# Reading the interface between a minibinder and RecX

The binder covers a largely helical surface of RecX, a regulatory protein from Cytophagales. An isoleucine and several methionines give the patch a nonpolar core, while arginines and glutamines line its edge. The binder has 82 residues and meets this surface with its first and third helices.

Target sequence: MERSDLLKHAKAKAAKYCAGRERSPKQVLDKCQAWELTEEEALELLQQLVHERFVDEHRFARAFCHDKFEFNQWGKIRIRQELSRHQVSESAMSEGLTAISDERYEQVLQDLASRKWESLHREENDWVRKQKTMAYLMRKGFEMSLVSSITDQLPHTNS

Starting binder: GLEEIEREFLAITEQYEQMEESGNSTDAEKRRLLDRARRLRAKFERLVAEYERRGEPLPPHVQSAMLALLDASIAEYEALLA

Predicted starting complex, target first:
């Protein structure tokens, strides 16, 4: 296959790949590598896709943050960490995270805290039960100040 | 600041979970995980001291919670090498 035909086919595949869902610059570059494009060819193709609006880092970041928060119940620390691997700008990342309403964020955190706390009903030591609840919420990626505040409001087993 | 500590704690926890799921971790990998957790604990203590010098101390319950989580992790990782 001539090189020019390979590049035309790669652009068509990339456009189809991007049409299926929002794609990050990183995801497109990884696909280009799998299609055996050179780094220069991949960057040029990515620029074309951005120009033609097939790739939009702000759309990607908004979709990523929404999906990870709503379906995986991740906190913003974890969402930001994973999103940073996608070669999106700081402005796109901040926009996506800010789109998560504070009210909804605290509701999800409170629900996770209460459910985890209740699941630990056999833990008779309230300090240990609180620590396990906090560890779980930290692994979900929620901020320690919010986690501490929410877990302080949980009921005592012996009060 | 505190967000960096939180990100590093999350990363250490994820590393540990992956090592547990794989069952393939070497003593070198376990030692690196432990060292990483110990460095994070030291980093957090320096952050606490820095905030105190600025007159903006972290709330005591945040300090105790983070230290307790770090110490529990370190103890668990020390057990991997025992």
């Amino acid at each position: 296959m001539e090189r020019s035909d390979l590049l035309k086919h790669a652009k068509a595949k990339a456009a189809k790949y991007c049409a299926g869902r929002e794609r990050s610059p990183k995801q497109v570059l990884d696909k280009c590598q799998a299609w055996e494009l050179t780094e220069e060819e991949a960057l040029e193709l990515l620029q074309q896709l951005v120009h033609e609006r097939f790739v939009d880092e702000h759309r990607f970041a908004r979709a990523f943050c929404h999906d990870k928060f709503e379906f995986n119940q991740w906190g913003k620390i974890r969402i930001r960490q994973e999103l940073s691997r996608h070669q999106v700008s700081e402005s796109a990342m901040s926009e996506g995270l800010t789109a998560i309403s504070d009210e909804r964020y605290e509701q999800v955190l409170q629900d996770l805290a209460s459910r985890k706390w209740e699941s630990l009903h056999r833990e008779e030591n309230d300090w240990v039960r609180k620590q396990k609840t906090m560890a779980y919420l930290m692994r979900k990626g929620f901020e320690m100040s919010l986690v501490s505040s929410i877990t302080d409001q949980l009921p005592h087993t012996n009060s | 600041g505190l967000e960096e500590i939180e990100r590093e704690f999350l990363a250490i926890t994820e590393q540990y979970e992956q090592m547990e799921e794989s069952g393939n971790s070497t003593d070198a990998e376990k030692r690196r995980l432990l060292d990483r957790a110990r460095r994070l604990r030291a980093k957090f203590e320096r952050l606490v001291a820095e905030y105190e010098r600025r007159g903006e101390p972290l709330p005591p319950h945040v300090q105790s919670a983070m230290l307790a989580l770090l110490d529990a992790s370190i103890a668990e990782y020390e057990a991997l090498l025992a």

On the binder's first helix, E3 lies against the target's I77 and forms a salt bridge with R80. The binder's E6, F9 and L10 face the target's I77, R78, M138, R139 and M144, while its E17 pairs with R139 and its E14 sits near the like-charged E82. On the third helix, A65, M66 and L69 rest on the target's M134, M144 and A135, respectively.

All structures and binding effects here come from computation, and none has been measured. Each trial edits the binder and is compared with the baseline, the best design up to that point.

## 1. E to M at position 6

The binder's E6 lies against the target's I77, M138 and M144 and forms a hydrogen bond to the backbone of M144. With methionine here, predicted binding is weaker, and the baseline stays.

The model cannot place this variant with confidence, so there are no new contacts to read. Methionine suits nonpolar neighbours, but it probably cannot stand in for a carboxylate accepting a backbone hydrogen bond.

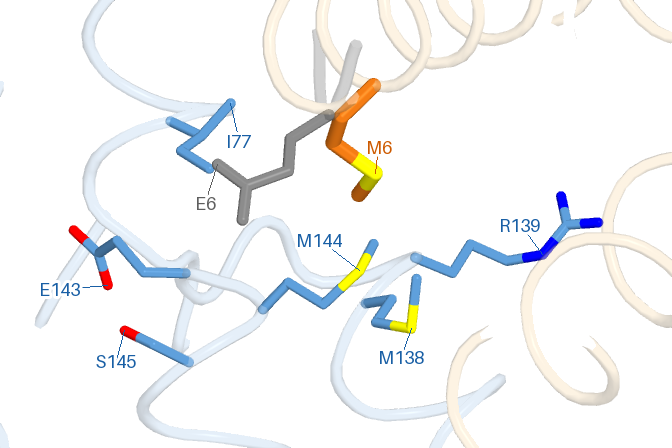
E to M at position 6 near the target's I77, M138 and M144, with the old side chain gray, the new one orange and target residues blue. These views use one predicted model apiece and draw its polar contacts as dashes; some don't hold up in repeat predictions, and the text doesn't count them.

## 2. V to R at position 62

On the third helix, V62 only grazes the target's M144, S145 and S148. The arginine variant scores far below the baseline and is dropped.

Its position on the target is uncertain. Light contact need not mean spare room: a long, charged side chain may crowd a spot that a compact valine fits.

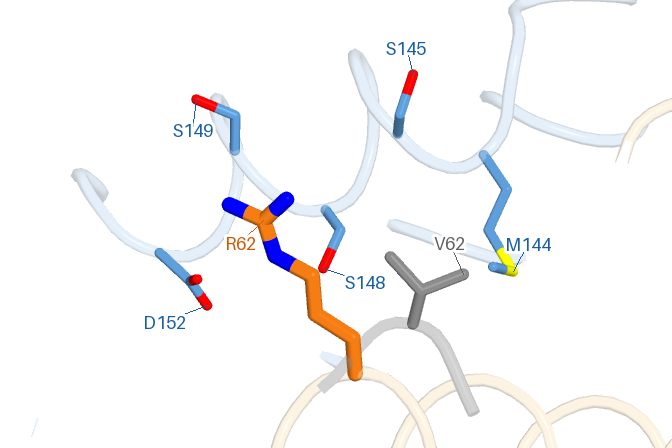
V to R at position 62, beside the target's M144, S145 and S148.

## 3. L to W at position 10

The binder's L10 rests against the target's R78 and R139, whose side chains offer nonpolar stems beneath their charged tips. Tryptophan makes the design less likely to bind, by the model, so leucine stays.

No dependable complex emerges. A broad, rigid ring system may be too bulky to settle between the arginines.

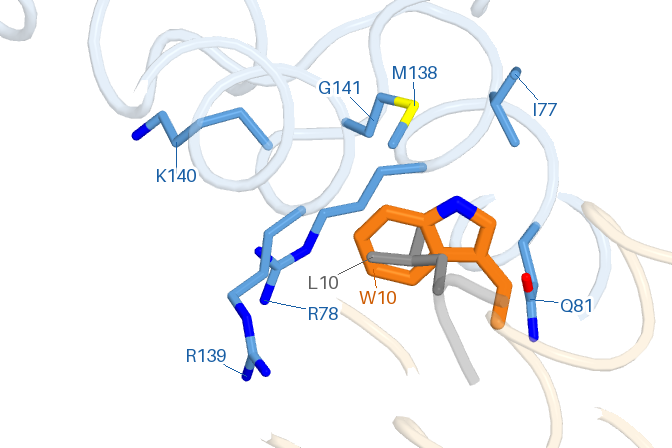
L to W at position 10, among the target's I77, R78, Q81 and R139.

## 4. L to D at position 10

The same leucine, in contact with the target's R78 and R139, now becomes aspartate. Predicted affinity is far lower, and the edit is discarded.

The model finds no reliable arrangement for the pair. An acid beside arginines looks attractive on paper, but aspartate is short and gives up leucine's nonpolar surface. This position seems to need that surface more than a complementary charge.

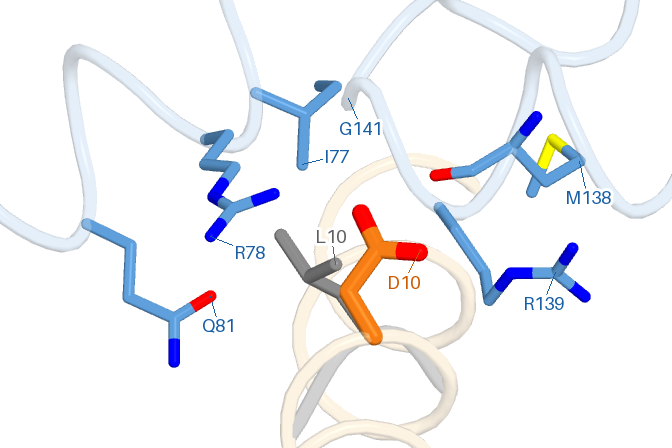
L to D at position 10, laid onto the earlier design's pose near the target's R78 and R139.

## 5. E to N at position 6

Asparagine replaces the glutamate that touches the target's I77, M138 and M144 and bonds to the M144 backbone. This design scores below the baseline, which remains unchanged.

The docking is again uncertain. Asparagine can accept a hydrogen bond, but it is shorter and uncharged, so polarity alone appears to be insufficient.

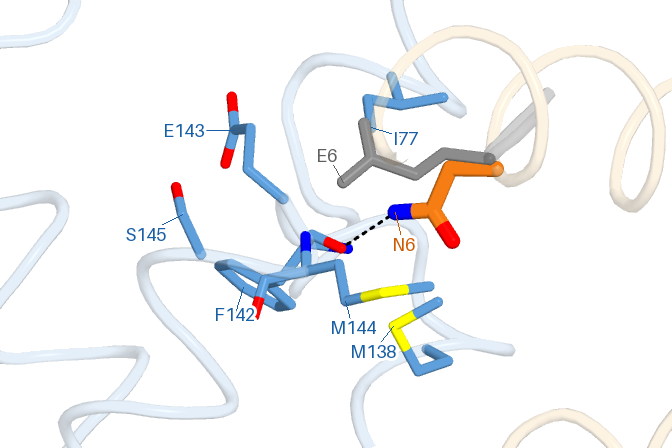
N in place of E at position 6, with the target's I77, M138 and M144.

## 6. S to A at position 64

The binder's S64 brushes the target's W127. With alanine, predicted binding is about the same, and the baseline keeps serine.

A64 has no consistent contact with the target, and elsewhere the binder's E6 loses its contact with M138. The serine hydroxyl apparently contributes little at this edge of the interface.

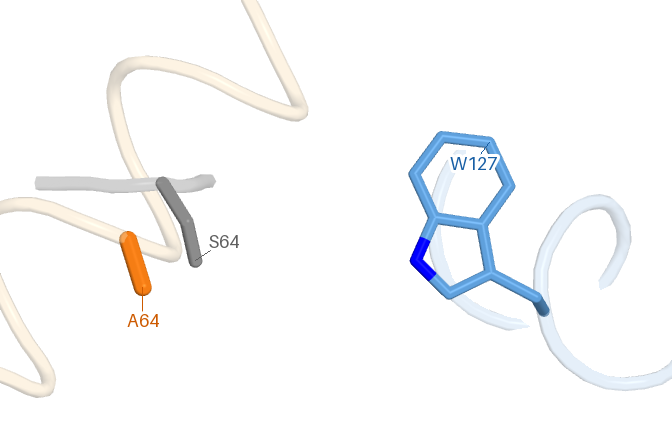
S to A at position 64, next to the target's W127.

## 7. E to W at position 6

Tryptophan takes the place of E6, which sits against the target's I77, M138 and M144 and reaches the M144 backbone. The model rates the variant less likely to bind, and it is set aside.

No well-defined binding mode is found. The indole offers ample nonpolar surface but no comparable hydrogen-bond acceptor, and its size may add to the difficulty.

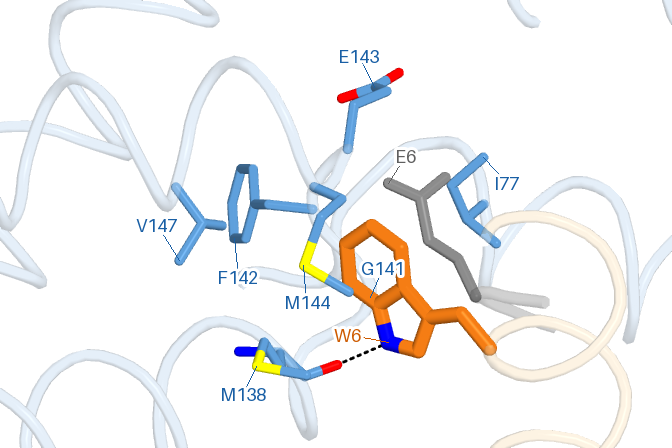
E to W at position 6, surrounded by the target's I77, M138, E143 and M144.

## 8. E to H at position 6 and L to W at position 10

Both edits fall on the first helix, where E6 meets the target's I77, M138 and M144, including the M144 backbone, and L10 meets R78 and R139. Together they leave predicted binding far weaker, and neither is kept.

The model cannot settle on a complex. Tryptophan alone caused a smaller drop in trial 3, which suggests that histidine adds to the cost, although it is never tested by itself.

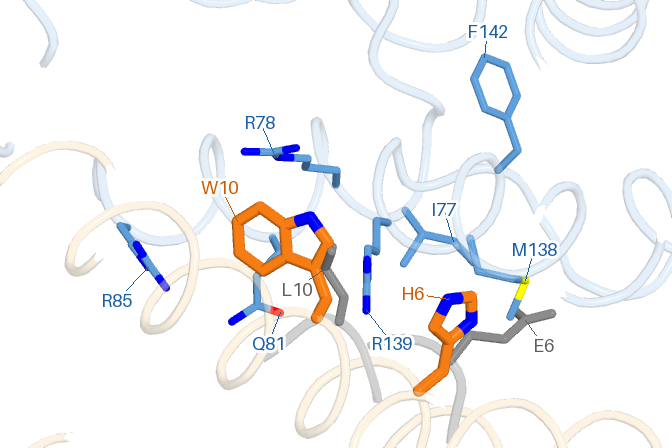
E to H at position 6 and L to W at position 10, near the target's I77, R78, M138 and R139.

## 9. E to R at position 6

This edit reverses the charge of the residue that lies against the target's I77, M138 and M144 and bonds to the M144 backbone. The variant scores far below the baseline, so glutamate stays.

Its placement is unreliable. Arginine donates hydrogen bonds where glutamate probably accepts one, and it brings positive charge toward a patch already bordered by arginines.

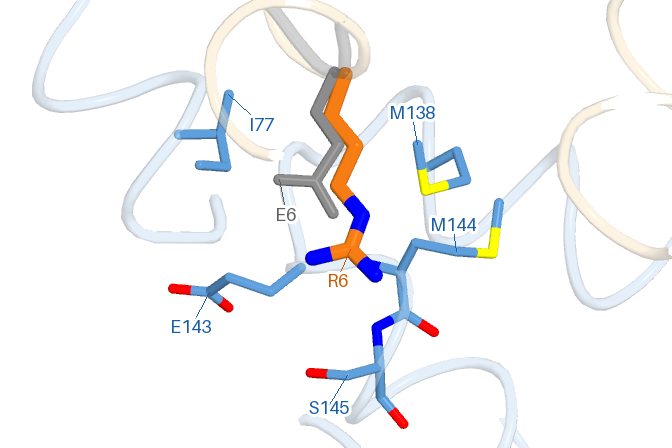
E to R at position 6, laid onto the earlier design's pose beside the target's I77, M138 and M144.

## 10. A to E at position 11

The binder's A11 makes only glancing contact with the target's Q81. With glutamate, predicted affinity is higher, and this design becomes the baseline.

E11 still just skims Q81. Elsewhere, the binder's L10 gains contact with Q81 and its L69 with M134. The helices may be seated a little differently, or extra negative charge may suit the nearby arginines, but the edited residue's own contacts do not explain the gain.

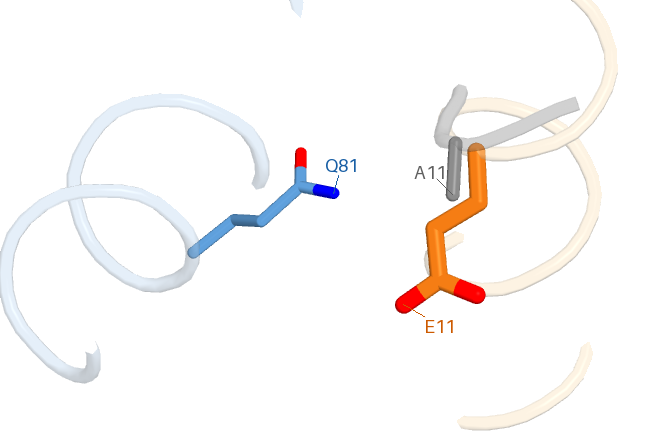
A to E at position 11, alongside the target's Q81.

## 11. E to L at position 3 and E to R at position 6

In the baseline, E3 forms a salt bridge with the target's R80. E6 touches I77, M138, E143 and M144 and holds its hydrogen bond to the M144 backbone. The double variant is far less likely to bind, by the model, and is not carried forward.

It has no trustworthy docked structure. Arginine at position 6 caused a large drop alone in trial 9, so this result says little about the value of the E3 salt bridge.

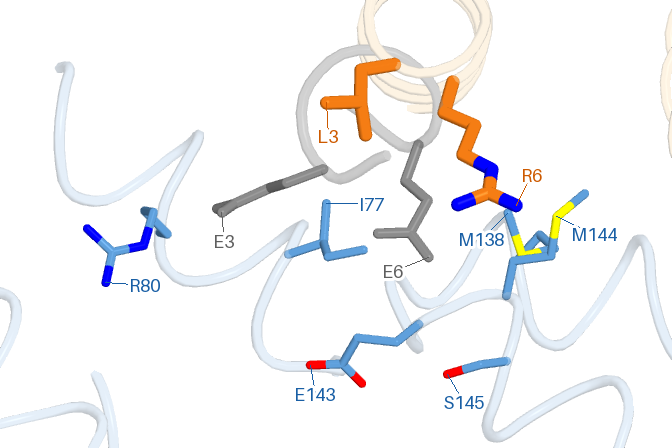
E to L at position 3 and E to R at position 6, with the target's I77, R80, M138 and M144.

## 12. E to S at position 6 and E to K at position 17

E6 contacts the target's I77, M138, E143 and M144 and bonds to the M144 backbone, while E17 lies against R139 in a salt bridge. Predicted binding is weaker after these edits, and the baseline holds.

S6 only brushes I77 and M144, without the hydrogen bond, and K17 makes no steady contact. The binder's L2 and V62 gain contact with M144, but the E3 salt bridge to R80 disappears, as do the contacts of L10 with Q81 and V62 with S145. Serine is probably too short, and lysine may be repelled by R139. Their separate costs are unknown.

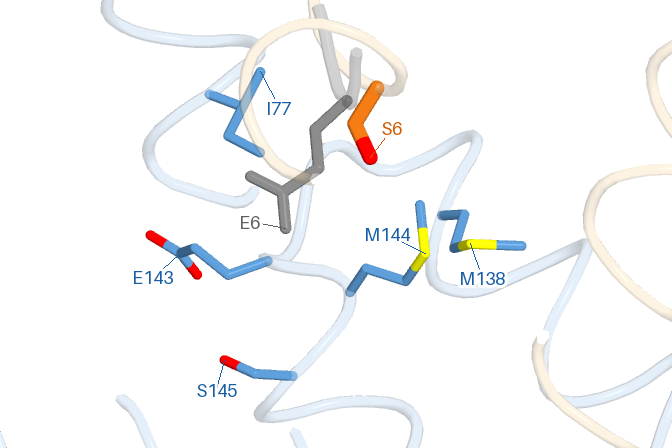
E to S at position 6, near the target's I77, M138 and M144.

## 13. L to Q at position 69

On the third helix, L69 lies against the target's M134, A135 and M144. The glutamine variant scores far above the baseline and replaces it.

Q69 keeps those neighbours, adds M138, and forms hydrogen bonds to the Q131 side chain and the backbones of Q131 and A135. The binder's A65 shifts from M134 to M144, its M66 reaches M138, and its E6 loses packing against M144. Glutamine likely works here because its stem covers nonpolar surface while its amide finds polar partners.

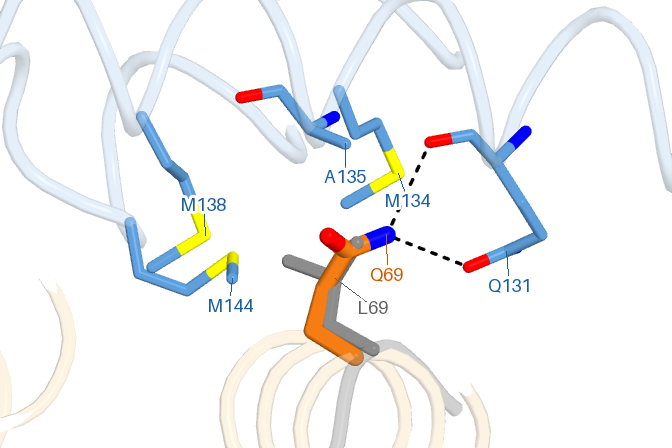
L to Q at position 69, among the target's Q131, M134, A135, M138 and M144.

## 14. E to I at position 11

The binder's E11 is in slight contact with the target's Q81. Isoleucine leaves predicted affinity essentially unchanged, so the baseline retains glutamate.

I11 rests more fully against Q81, while the binder's L10 loses Q81 and its Q69 loses M134. These changes may offset one another. Negative charge does not appear essential at position 11.

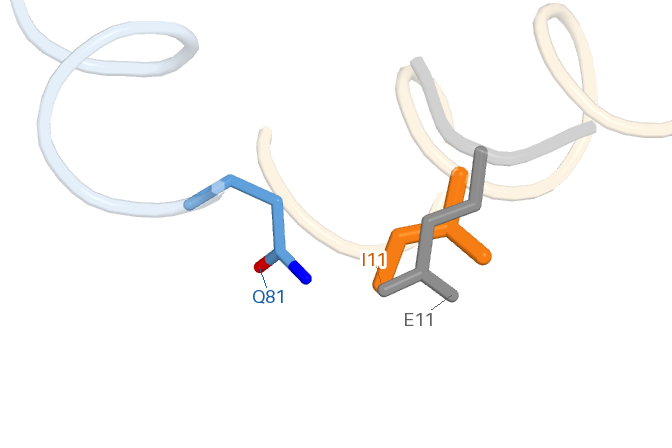
E to I at position 11, beside the target's Q81.

## 15. A to D at position 68 and Q to L at position 69

A68 grazes the target's W127 and Q131. Q69 has hydrogen bonds to Q131 and A135 and lies against M134, A135, M138 and M144. With both edits, the design is more likely to bind, by the model, and becomes the baseline.

D68 sits against W127, and L69 touches M134 and A135 without the hydrogen bonds. The binder's E6 gains contact with M138 and M144, and its E11 forms a hydrogen bond to Q81. Its E3 and L10 both lose I77, and L10 also loses Q81.

Restoring leucine makes this the trial 10 design plus D68, so the gain over that earlier design belongs to aspartate, perhaps through its closer fit against W127. Leucine is not thereby shown to beat glutamine, since D68 with Q69 is untested.

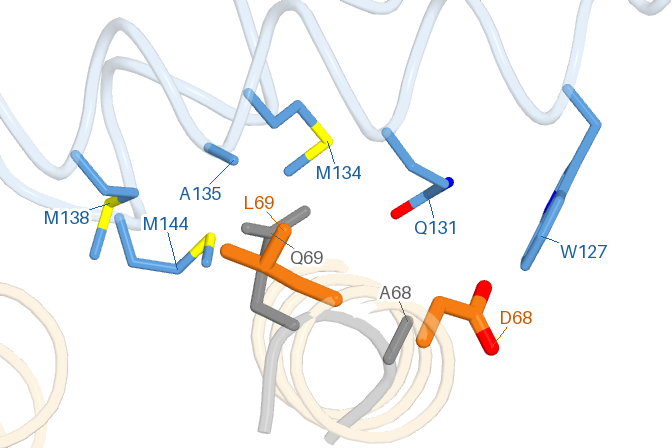
A to D at position 68 and Q to L at position 69, with the target's W127, Q131, M134 and A135.

## 16. E to I at position 6 and T to A at position 13

E6 contacts the target's I77, M138 and M144 and bonds to the M144 backbone, and T13 rests on R139. Predicted affinity is far lower for this pair, and both edits are dropped.

The model gives no firm placement. Isoleucine cannot make glutamate's hydrogen bond, a likely cost given the earlier trials, but shortening T13 may also contribute.

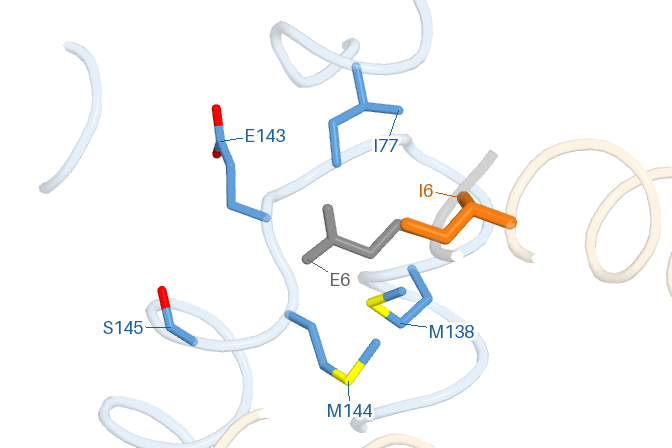
E to I at position 6, next to the target's I77, M138 and M144.

## 17. L to M at position 10 and E to I at position 11

L10 lies against the target's R78 and R139, and E11 has a hydrogen bond to Q81. The edited design scores above the baseline and takes its place.

M10 spans I77, R78, Q81 and R139, while I11 just brushes Q81. The binder's E14 gains a salt bridge with R139. Methionine's flexible, nonpolar chain may follow this surface better than tryptophan or aspartate can. Isoleucine made little difference in trial 14, which hints at methionine as the cause, but that baseline was different and the credit remains uncertain.

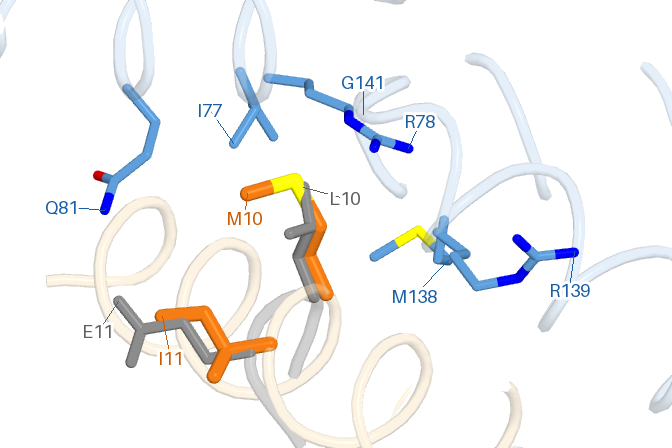
L to M at position 10 and E to I at position 11, near the target's I77, R78, Q81 and R139.

## 18. F to Y at position 9 and E to S at position 17

The binder's F9 rests on the target's M138, and its E17 on R139. Predicted binding is about level with the baseline, so neither edit is adopted.

Y9 keeps M138 and adds A135, while S17 still touches R139. Both may be tolerated because they preserve the existing contacts, although opposing effects could also be cancelling.

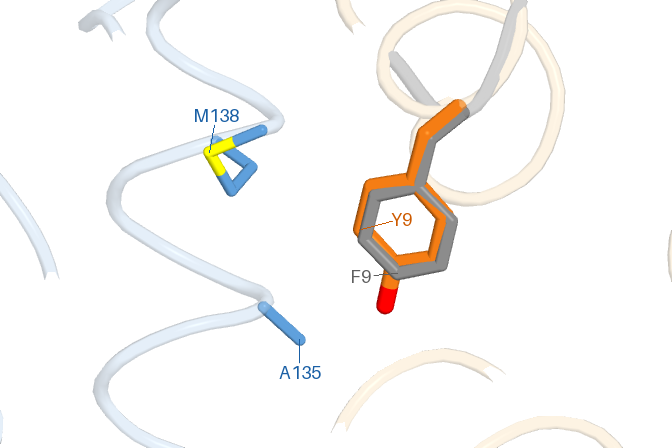
F to Y at position 9, with the target's A135 and M138.

## The resulting design

The best design is the one from trial 17. Relative to the start, it carries L to M at position 10, A to I at position 11 and A to D at position 68. Its predicted binding is far stronger, and the model is confident of its interface.

Final binder: GLEEIEREFMIITEQYEQMEESGNSTDAEKRRLLDRARRLRAKFERLVAEYERRGEPLPPHVQSAMLDLLDASIAEYEALLA

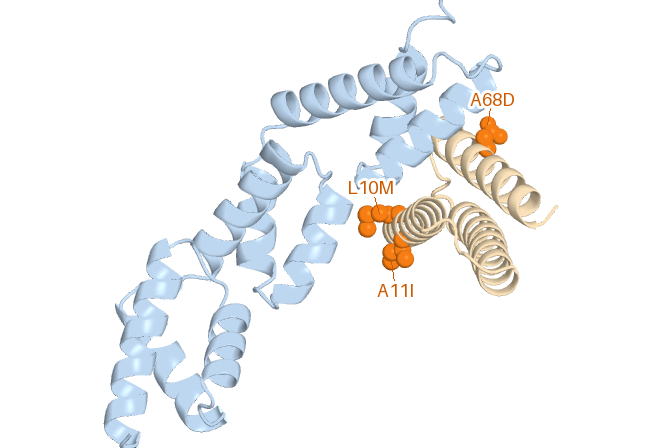
The whole final complex, with the target pale blue, the binder pale orange and the side chains that differ from the start as orange spheres.

## What this target wants from a binder

The predictions favor keeping glutamate at binder position 6, against the target's I77, M138 and M144 and bonded to the M144 backbone. Every variant replacing it scores lower, whether the replacement is nonpolar, aromatic, polar or positive. At position 10 they favor a medium-sized nonpolar side chain, leucine or methionine, along the target's R78 and R139.

Around these positions, the modelled binder uses F9 to cover M138, and its E3 and E14 form salt bridges, E3 with R80 and E14 with R78 and R139. These contacts are not tested in isolation. Position 11 scores similarly with glutamate or isoleucine.

On the third helix, the predictions favor aspartate at position 68 beside the target's W127. Position 69, facing Q131, M134, A135 and M144, takes leucine in that setting, while glutamine is strongly favored when position 68 is alanine. The binder's V62, M66 and A72 complete this face against S145, M144 and Q131, respectively.

The predictions argue against tryptophan or aspartate at position 10, arginine at position 62, and above all the loss of glutamate at position 6.